# Designing an antibody Fv against a SnoaL-like domain protein

The target is a SnoaL-like domain protein from Bacteroidota: MNTTMTSKDAVAGFFSAFGSGDFEGVLNAFDDNVKIVAVREGALQEGSLYGTYEGREGLQAFLSGMGSEFNTQAFDVANVMGEGNVAFANGSFTHEIKKTGKLFSSDWALMCVVENGKIKEYHFFEDSQSYTEANQ

The starting Fv, with its heavy chain (HC) and light chain (LC) each numbered sequentially: VH: EVQLLESGGGLVQPGGSLRLSCAASGFGVGLNPMGWVRQAPGKGLEWVSSIIGLEGNTYYADSVKGRFTISRDNSKNTLYLQMNSLRAEDTAVYYCAKQAIRRDTFFIDYWGQGTLVTVSS VL: DIQMTQSPSSLSASVGDRVTITCRASQYIDSSLNWYQQKPGKAPKLLIYSASYLQSGVPSRFSGSGSGTDFTLTISSLQPEDFATYYCQQGYEKTLTFGQGTKVEIK

Here is the predicted structure of the unmutated complex.
């Protein structure tokens, strides 16, 4: 029983694994039945990372899609906050879009629901207009 | 709070080697562009090297290519500069630099206090 | 390499004066030019990024303008603490370059 781990600690741990290149730590931060929303809920469409990803298969598709489309140049985590099982984070990033060579920069926000020390829900928000423009 | 603390400078003979370190806090070195900028005594600023992106791509000034190697240890949140085949003209204060990108522009938003490297017989 | 040329190399001015420093890139760099201030014995400090954007905590008397190849840093009313050397730097490419610096002395 993990009575001292907070929702903030779970999300901070995810970013720590992400920042150190600890791929196993990134995978282990998520519940087996995670729901991931990349910006917009809905079915995934070709040419876009936006949509809903579910379970371990969805998590792996989400991470693979990001790696195949982005060469991340900077990812800044400004704040991580939590209350109860809900955590929020915000920051900014710059990705190079591999297919266009253009830079995609955005402020971002993240909402997570944490259960049993694992991220069960993950909703990432960013500037979708800039995403579209960088991919053209 | 962003902090950058350089170490490893000192006196070295021409042809020698030296490794600089930069301990960072307040941000992830693996998540942000990092670099080194040097300043010879009484002279201007000269960019030396950068390491950029999750992939860790490296870039060097022509004056140091083949002799200097930038690297990082993300688990220790530390940046390094391995300097080999040192020459008198490498004498400078070496600054650790945290970079940022906004509006497609690379810039340095935080600097360390510098560490002095002296290359002299 | 993109070369950056600053003018003048040095200047002297009185408190309250308007000071202008120019920077020219050897090729087109859009608005990807940054300005730094360095006081003797200290590390440089960012003033302006991307030609005209003021870094947080920098006094509003500092401003930047320009695009393409020609850029200007302006101090609208020089203060005693503005005695320093100013550098421009292109951030258009991942291989950065600095101008040679402009020393501003207060009389």
């Amino acid at each position: 029983m993990n009575t001292t781990m907070t929702s903030k600690d779970a999300v901070a741990g995810f970013f720590s694994a992400f920042g150190s290149g600890d791929f196993e730590g990134v995978l282990n931060a998520f519940d087996d039945n995670v729901k991931i929303v990349a910006v917009r809920e809905g079915a995934l469409q070709e040419g876009s990372l936006y949509g809903t990803y579910e379970g371990r298969e969805g998590l792996q598709a989400f991470l693979s899609g990001m790696g195949s489309e982005f060469n991340t140049q900077a990812f800044d985590v400004a704040n991580v906050m939590g209350e109860g099982n809900v955590a929020f984070a915000n920051g900014s990033f710059t990705h190079e879009i591999k297919k266009t060579g253009k830079l995609f920069s955005s402020d971002w926000a993240l909402m997570c629901v944490v259960e049993n020390g694992k991220i069960k829900e993950y909703h990432f928000f960013e500037d979708s207009q800039s995403y579209t423009e960088a991919n053209q | 709070e962003v902090q950058l603390l350089e170490s490893g400078g000192g006196l070295v003979q021409p042809g020698g080697s030296l490794r600089l370190s930069c301990a960072a806090s307040g941000f992830g070195v693996g998540l942000n562009p990092m670099g080194w900028v040097r300043q010879a005594p009484g002279k201007g600023l000269e960019w030396v090297s950068s390491i950029i992106g999750l992939e860790g791509n490296t870039y060097y000034a022509d004056s140091v290519k083949g002799r200097f190697t930038i690297s990082r240890d993300n688990s220790k949140n530390t940046l390094y500069l391995q300097m080999n085949s040192l020459r008198a003209e490498d004498t400078a204060v070496y600054y650790c630099a945290k970079q940022a990108i906004r509006r497609d522009t690379f810039f340095i938003d935080y600097w360390g206090q510098g560490t002095l490297v002296t290359v002299s017989s | 390499d993109i070369q950056m040329t600053q003018s003048p190399s040095s200047l002297s001015a009185s408190v309250g004066d308007r000071v202008t420093i120019t920077c020219r890139a050897s090729q087109y760099i859009d608005s990807s030019l940054n300005w730094y201030q360095q006081k003797p014995g200290k590390a440089p400090k960012l003033l302006i990024y991307s030609a005209s954007y003021l870094q947080s905590g920098v006094p509003s008397r500092f401003s930047g303008s320009g695009s393409g190849t020609d850029f200007t840093l302006t101090i609208s009313s020089l203060q005693p603490e503005d005695f320093a050397t100013y550098y421009c730097q292109q951030g258009y490419e991942k291989t950065l370059t600095f101008g040679q610096g402009t020393k501003v002395e207060i009389k």

None of these binders has been made or assayed, so every structure and every effect on binding is a prediction.

## HC G30→L

The first candidate puts leucine at HC G30, a CDR-H1 glycine that only grazes G19 in a target helix. The calculation has no real preference between the two, and the starting design stays.

The leucine brushes the target from F18 to G21 without settling against it. Elsewhere, HC L54 and HC E55 pick up contacts with target N71, while HC L54 leaves F18 and the framework residue HC N74 leaves S20. These gains and losses may simply cancel.

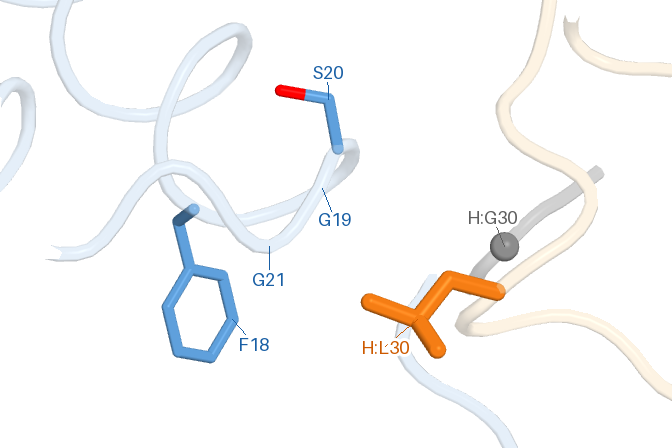
HC G30→L beside target F18, G19, S20 and G21, with the old side chain in gray, the new one in orange and target residues in blue. The close-ups each come from a single predicted structure, whose polar contacts are dashed; some don't hold up in repeat predictions, and the text doesn't count them.

## HC E55→T

In CDR-H2, HC E55 forms a salt bridge with K98 on a target loop. Replacing it with threonine is expected to hurt, and the change is dropped.

HC T55 makes no lasting contact with the target. Threonine is short and neutral, so the likely cost is the lost charge pair.

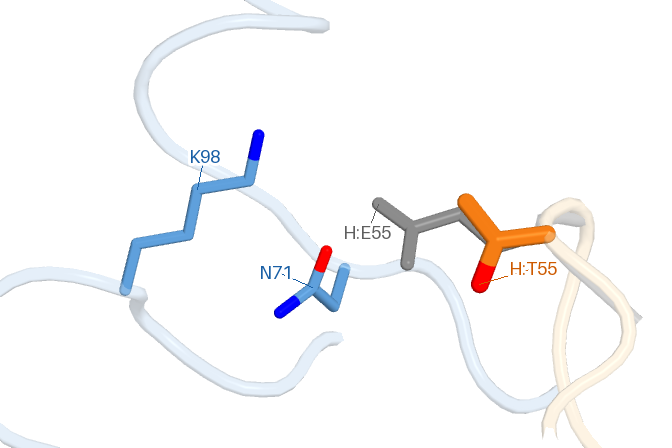
HC E55→T with target N71 and K98.

## HC G30→F and HC D104→L

This candidate places phenylalanine at the glycine near target G19, and leucine at HC D104, which rests against target L103 from CDR-H3. The pair is disfavored by the calculation.

HC F30 lies against G21, and HC L104 keeps the L103 contact. New contacts appear at Q73 and N71, but HC L54 again loses F18 and HC N74 loses S20. Matching a leucine to a leucine looks attractive, yet the added hydrophobic surface brings no net benefit here. Neither change can be blamed separately.

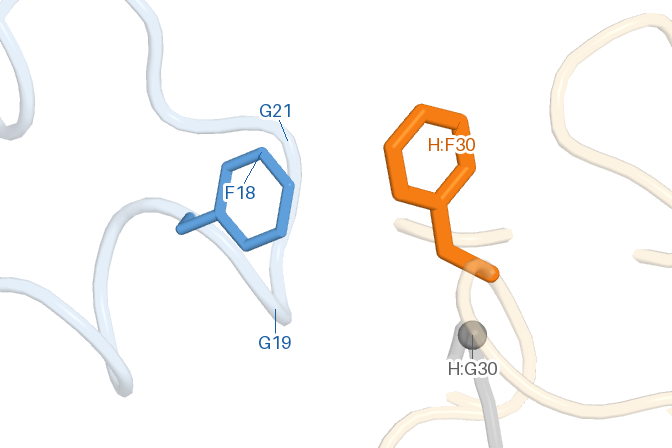
HC G30→F with target F18, G19 and G21.

## HC P33→V

HC P33, at the end of CDR-H1, sits against A74 on a target strand. Valine here is strongly disfavored.

The complex can no longer be modelled with confidence, so there are no new contacts to interpret. Proline restricts the backbone, and it may hold the preceding loop in shape in a way valine cannot.

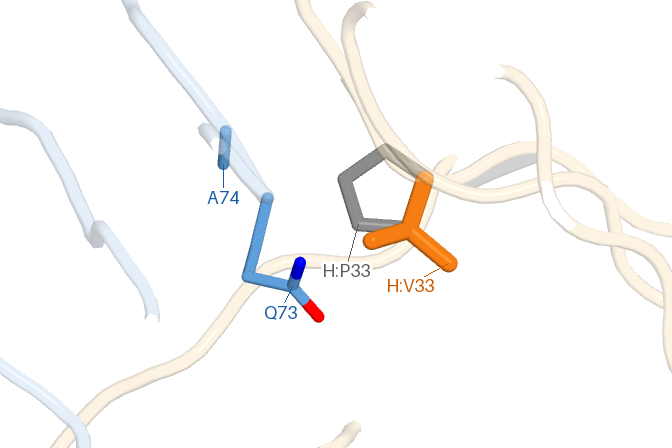
HC P33→V with target Q73 and A74.

## HC G28→Y

Earlier in CDR-H1, HC G28 has no consistent contact with the target. A tyrosine in its place is expected to help, and this candidate becomes the best design so far.

The ring lies along the target helix, against F15, S16 and G19. Since G19 has no side chain, a flat ring can approach the helix closely, and covering this unused surface probably explains the gain. HC N32 also acquires a hydrogen bond to the backbone of target F75, and HC E55 now packs against and hydrogen-bonds to N71.

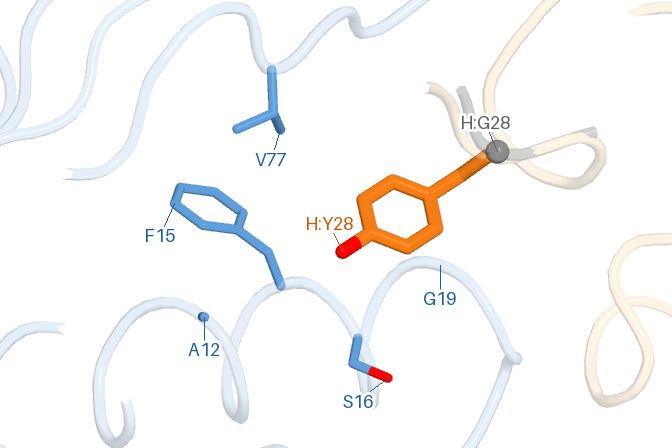
HC G28→Y with target A12, F15, S16, G19 and V77.

## HC L31→F and HC L54→E

Both leucines make backbone-to-backbone hydrogen bonds with the same target strand. HC L31 pairs with F75 while its side chain nestles against F18, G19 and F75; HC L54 pairs with T72 and packs against it. Changing them to phenylalanine and glutamate, respectively, is expected to hurt badly.

HC F31 retains the leucine's contacts, and HC E54 adds hydrogen bonds to T72 and packing on N71. HC K98 gains a salt bridge with target D76, but contacts with S20, L103 and Q73 are lost. I suspect the glutamate, since burying a charge near F18 could cost more in lost hydration than its hydrogen bonds repay, though this candidate cannot separate the changes.

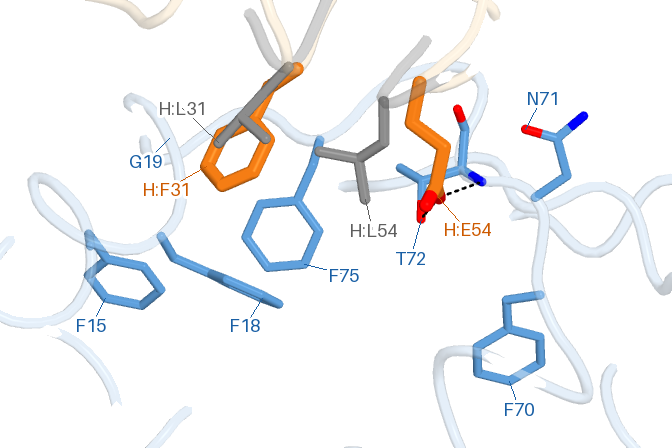
HC L31→F and HC L54→E with target F18, G19, N71, T72 and F75.

## HC G53→P and HC D104→T

HC G53 in CDR-H2 lies lightly against target T72 and Q73, and HC D104 touches L103. With proline at the former and threonine at the latter, the candidate is heavily disfavored by the calculation.

No reliable binding mode emerges. Proline could crowd the strand or distort the turn just ahead of HC L54, although the threonine may contribute too.

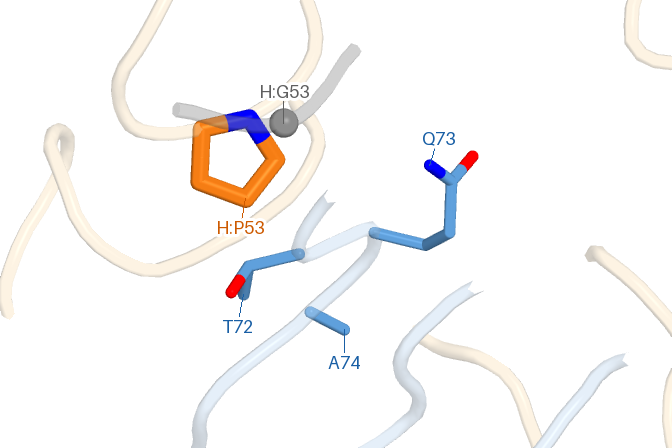
HC G53→P with target T72, Q73 and A74.

## HC Y28→W and HC D104→T

Here tryptophan replaces the tyrosine covering target F15, S16 and G19, again with threonine at the position touching L103. The calculation disfavors the combination, so HC Y28 and HC D104 stay.

HC W28 keeps F15 and S16 but trades G19 for V77, while HC T104 still meets L103. Despite new polar contacts with Q73 and D76, the hydrogen bonds from HC N32 to F75 and from HC E55 to N71 disappear. The larger ring may shift the loop, but its effect is entangled with the threonine's.

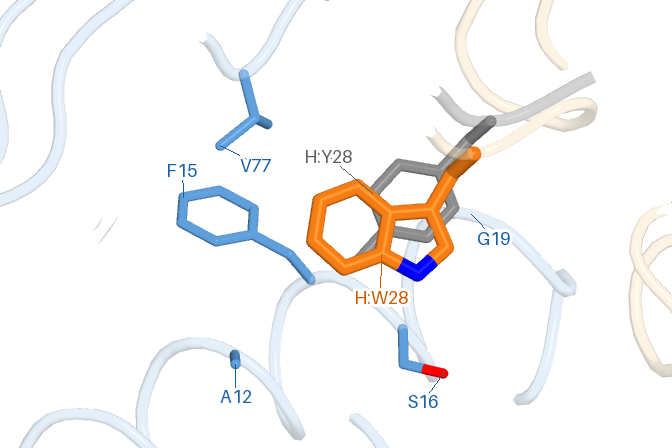
HC Y28→W with target F15, S16, G19 and V77.

## HC N32→Q and LC S32→K

HC N32 hydrogen-bonds to the backbone of target F75, whereas LC S32 in CDR-L1 has no regular partner. Glutamine and lysine at these positions are together favored by the calculation, and both go into the best design so far.

HC Q32 preserves the F75 bond, and LC K32 also stays clear of the target. HC N57 gains a hydrogen bond to N71, and LC K94 regains the salt bridge with target E96 that it has in the starting design. The longer amide might relax the fit, or the lysine might complement an acidic target from a distance; neither can be given the credit alone.

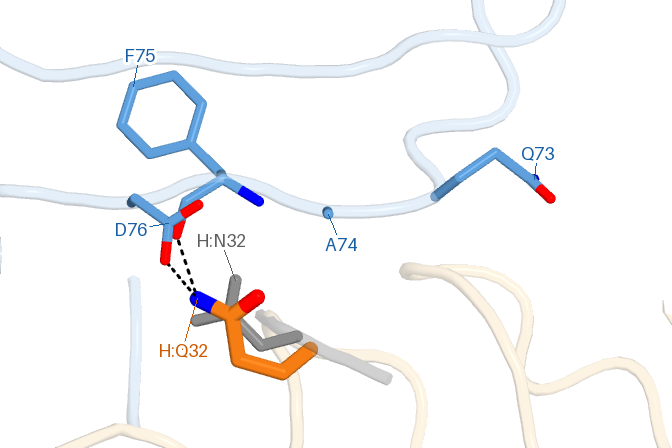
HC N32→Q with target Q73, A74, F75 and D76.

## HC L31→K and HC G53→M

Lysine replaces the leucine lodged against target F18, G19 and F75, and methionine replaces the glycine next to T72 and Q73. A large loss of binding is expected, and neither is kept.

The model finds no convincing placement for the Fv. Either change could do this, as one brings a charge to an aromatic patch and the other adds bulk close to the strand.

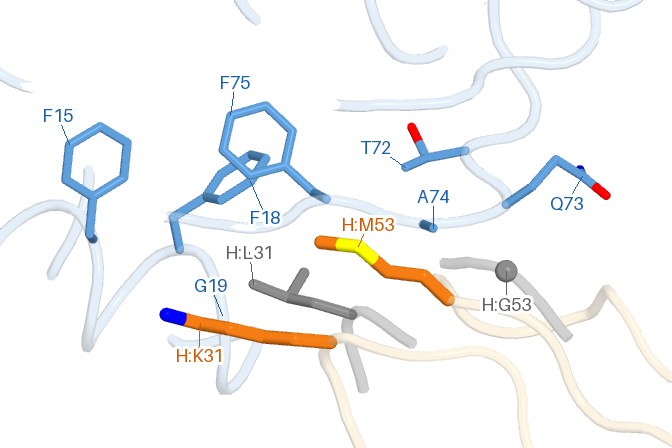
HC L31→K and HC G53→M with target F18, G19, T72, Q73 and F75.

## HC G30→L with HC Y28, HC Q32 and LC K32 in place

HC G30 still only skims target G19, but its neighbors have changed since leucine was first tried. This time the change is favored, giving a new best design so far.

HC L30 now packs properly against G19, although HC P33 loses A74 and HC N74 loses S20. The intervening changes may position the loop so that the leucine can reach the helix. A change that is neutral in one background can be worth revisiting in another.

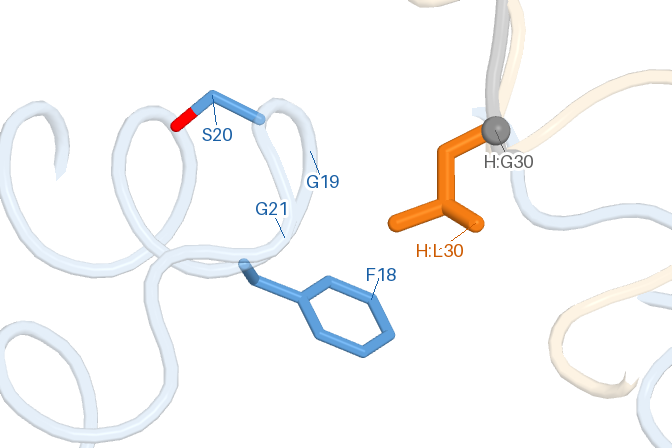
HC G30→L with target F18, G19, S20 and G21.

## HC L30→T

Next, threonine takes the place of that leucine against target G19. The change is expected to hurt and is not carried forward.

HC T30 hydrogen-bonds to the G19 backbone instead of packing there. An exposed hydrogen bond competes with water, and this one seems a poor exchange for the leucine's nonpolar cover.

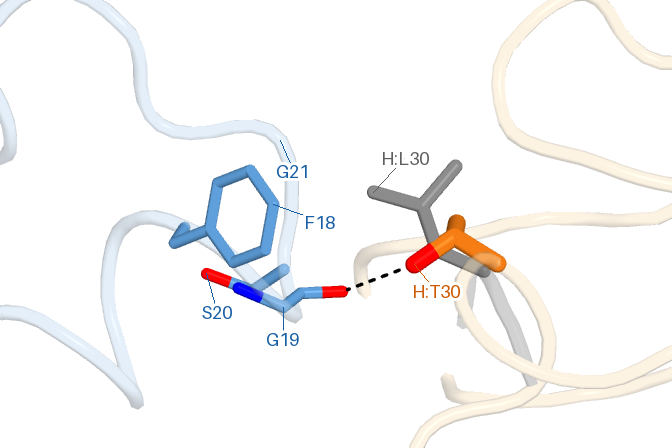
HC L30→T with target F18, G19, S20 and G21.

## HC Q32→H

Histidine is tried in place of HC Q32, the side chain bonded to the backbone of target F75. The calculation disfavors it, and glutamine remains.

HC H32 leans on D76 and gives up the F75 bond. HC E55 also loses its hydrogen bond to N71, and HC I101 its contact with A74. Both asparagine and glutamine can reach the strand backbone, which suggests that an amide suits this spot better than a rigid ring.

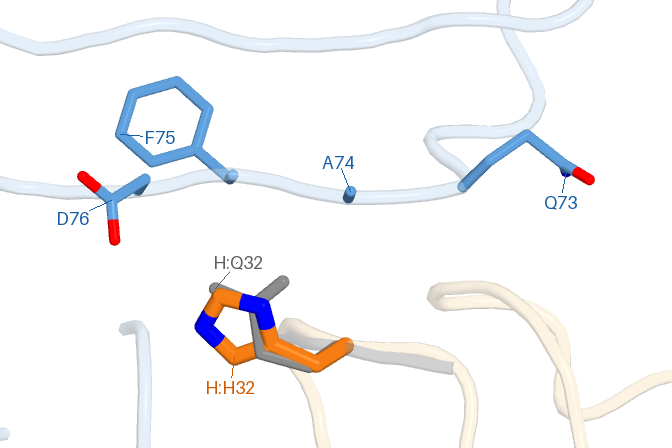
HC Q32→H with target Q73, A74, F75 and D76.

## HC L31→Y and HC L54→V

HC L31 contacts target F18, G19 and F75, and HC L54 contacts F18 and T72. Substituting tyrosine and valine, respectively, is disfavored by the calculation.

Both keep their backbone pairing with the strand. HC Y31 extends to T72, while the shorter HC V54 meets N71 and T72 but misses F18. HC L30 comes off G19, and HC E55 now bonds to N71 through its backbone instead of its side chain. The leucines may simply share the space around F18 better, though either change could be responsible.

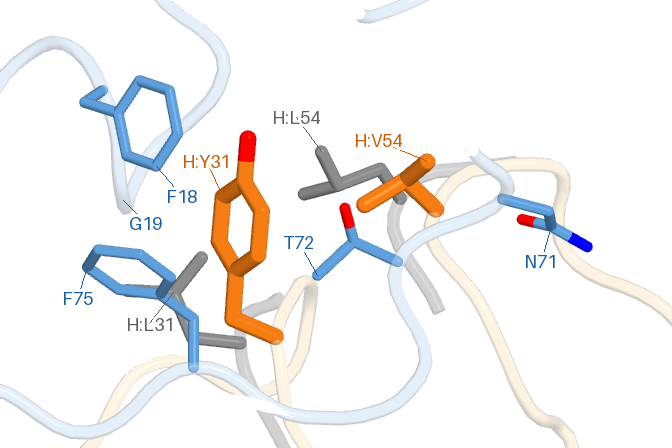
HC L31→Y and HC L54→V with target F18, G19, N71, T72 and F75.

## HC L30→V

This candidate shortens HC L30, which lies on target G19, to valine. Conservative as it looks, the change is expected to hurt a great deal.

Valine still packs on G19, so the contacts do not explain the result. Valine and threonine both branch at the beta carbon, and this loop may accommodate such branching poorly.

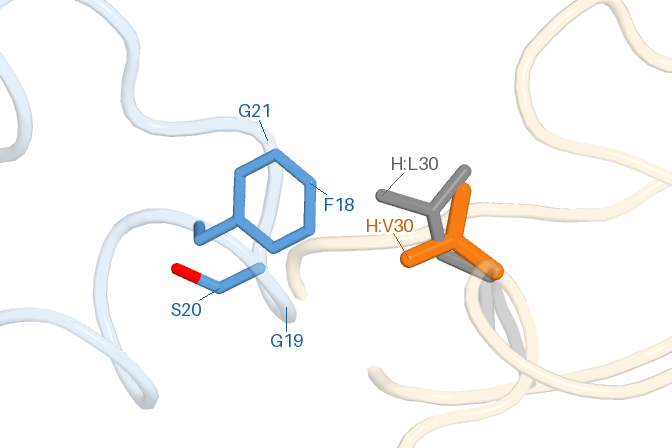
HC L30→V with target F18, G19, S20 and G21.

## HC L31→F

Phenylalanine now replaces HC L31 on its own, at the patch formed by target F18, G19 and F75. It is expected neither to help nor to hurt appreciably, so leucine stays.

The ring keeps the same packing and backbone bond. Framework residues HC N74 and HC S75 gain contacts with S20, while HC E55 loses its hydrogen bond to N71. This tolerance points to HC L54→E as the likelier problem in the earlier pairing, though the background differs.

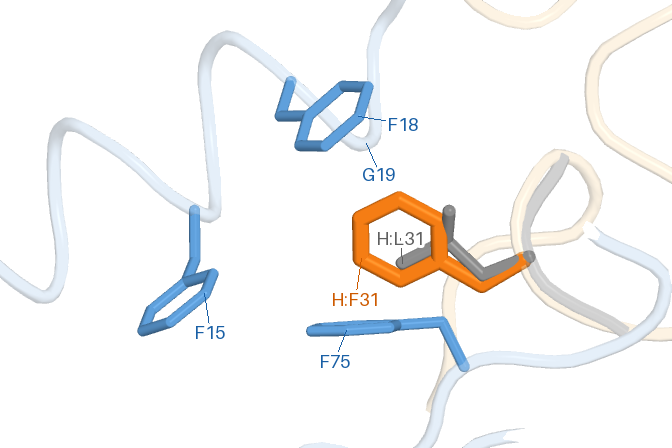
HC L31→F with target F15, F18, G19 and F75.

## HC G53→Q

Glutamine alone is introduced at HC G53, which just meets target T72 and Q73. The calculation comes down strongly against it.

HC Q53 packs along N71, T72 and Q73 and hydrogen-bonds to Q73, and HC P33 recovers A74. However, HC N57 loses its bond to N71, and LC K94 its bond to Q73. Every candidate replacing this glycine fares very badly, suggesting that the turn needs its backbone freedom or has no room for a side chain.

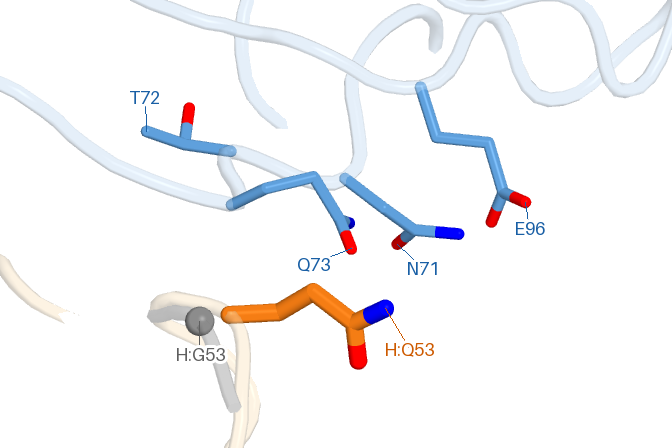
HC G53→Q with target N71, T72, Q73 and E96.

## What the target wants

The best design overall carries HC G28→Y, HC G30→L, HC N32→Q and LC S32→K. It is strongly favored over the start, and its interface is modelled with confidence.

Its sequence is: VH: EVQLLESGGGLVQPGGSLRLSCAASGFYVLLQPMGWVRQAPGKGLEWVSSIIGLEGNTYYADSVKGRFTISRDNSKNTLYLQMNSLRAEDTAVYYCAKQAIRRDTFFIDYWGQGTLVTVSS VL: DIQMTQSPSSLSASVGDRVTITCRASQYIDSKLNWYQQKPGKAPKLLIYSASYLQSGVPSRFSGSGSGTDFTLTISSLQPEDFATYYCQQGYEKTLTFGQGTKVEIK

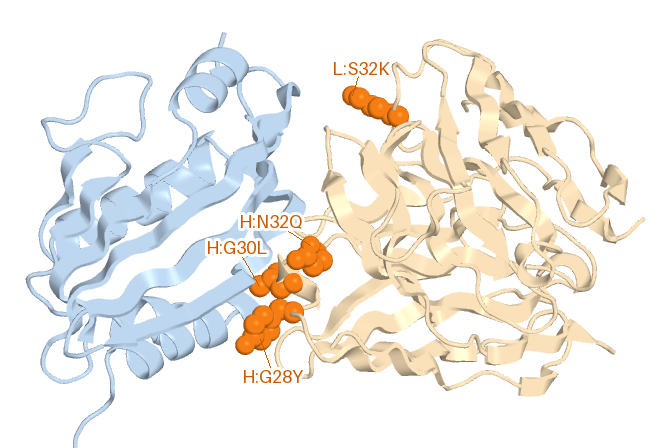
The final complex, with the target in pale blue, the binder in pale orange and side chains that differ from the start as orange spheres.

On the target helix, the predictions favor nonpolar cover around G19: tyrosine at HC 28, whose contact narrows to G19 in the final model, and leucine at HC 30. The patch at F18 and F75 takes leucine at HC 31, or phenylalanine about equally well.

Along the target strand, they favor backbone pairing from HC L31 to F75 and from HC L54 to T72, with the latter leucine also reaching F18. An amide at HC 32 bonds to the F75 backbone, and HC I52 and HC I101 pack around Q73, A74 and T94. Around this core, HC E55 pairs with K98 and joins HC N57 at N71, LC K94 engages Q73 and E96, and HC D104 rests on L103.

The predictions argue for keeping HC G53, HC P33 and the charge of HC E55. They argue against beta-branched residues at HC 30, histidine at HC 32 and, less certainly because these changes come only in pairs, charges at HC 31 or HC 54. Extra hydrogen bonds are not enough on this surface when they come at the expense of packing or loop shape.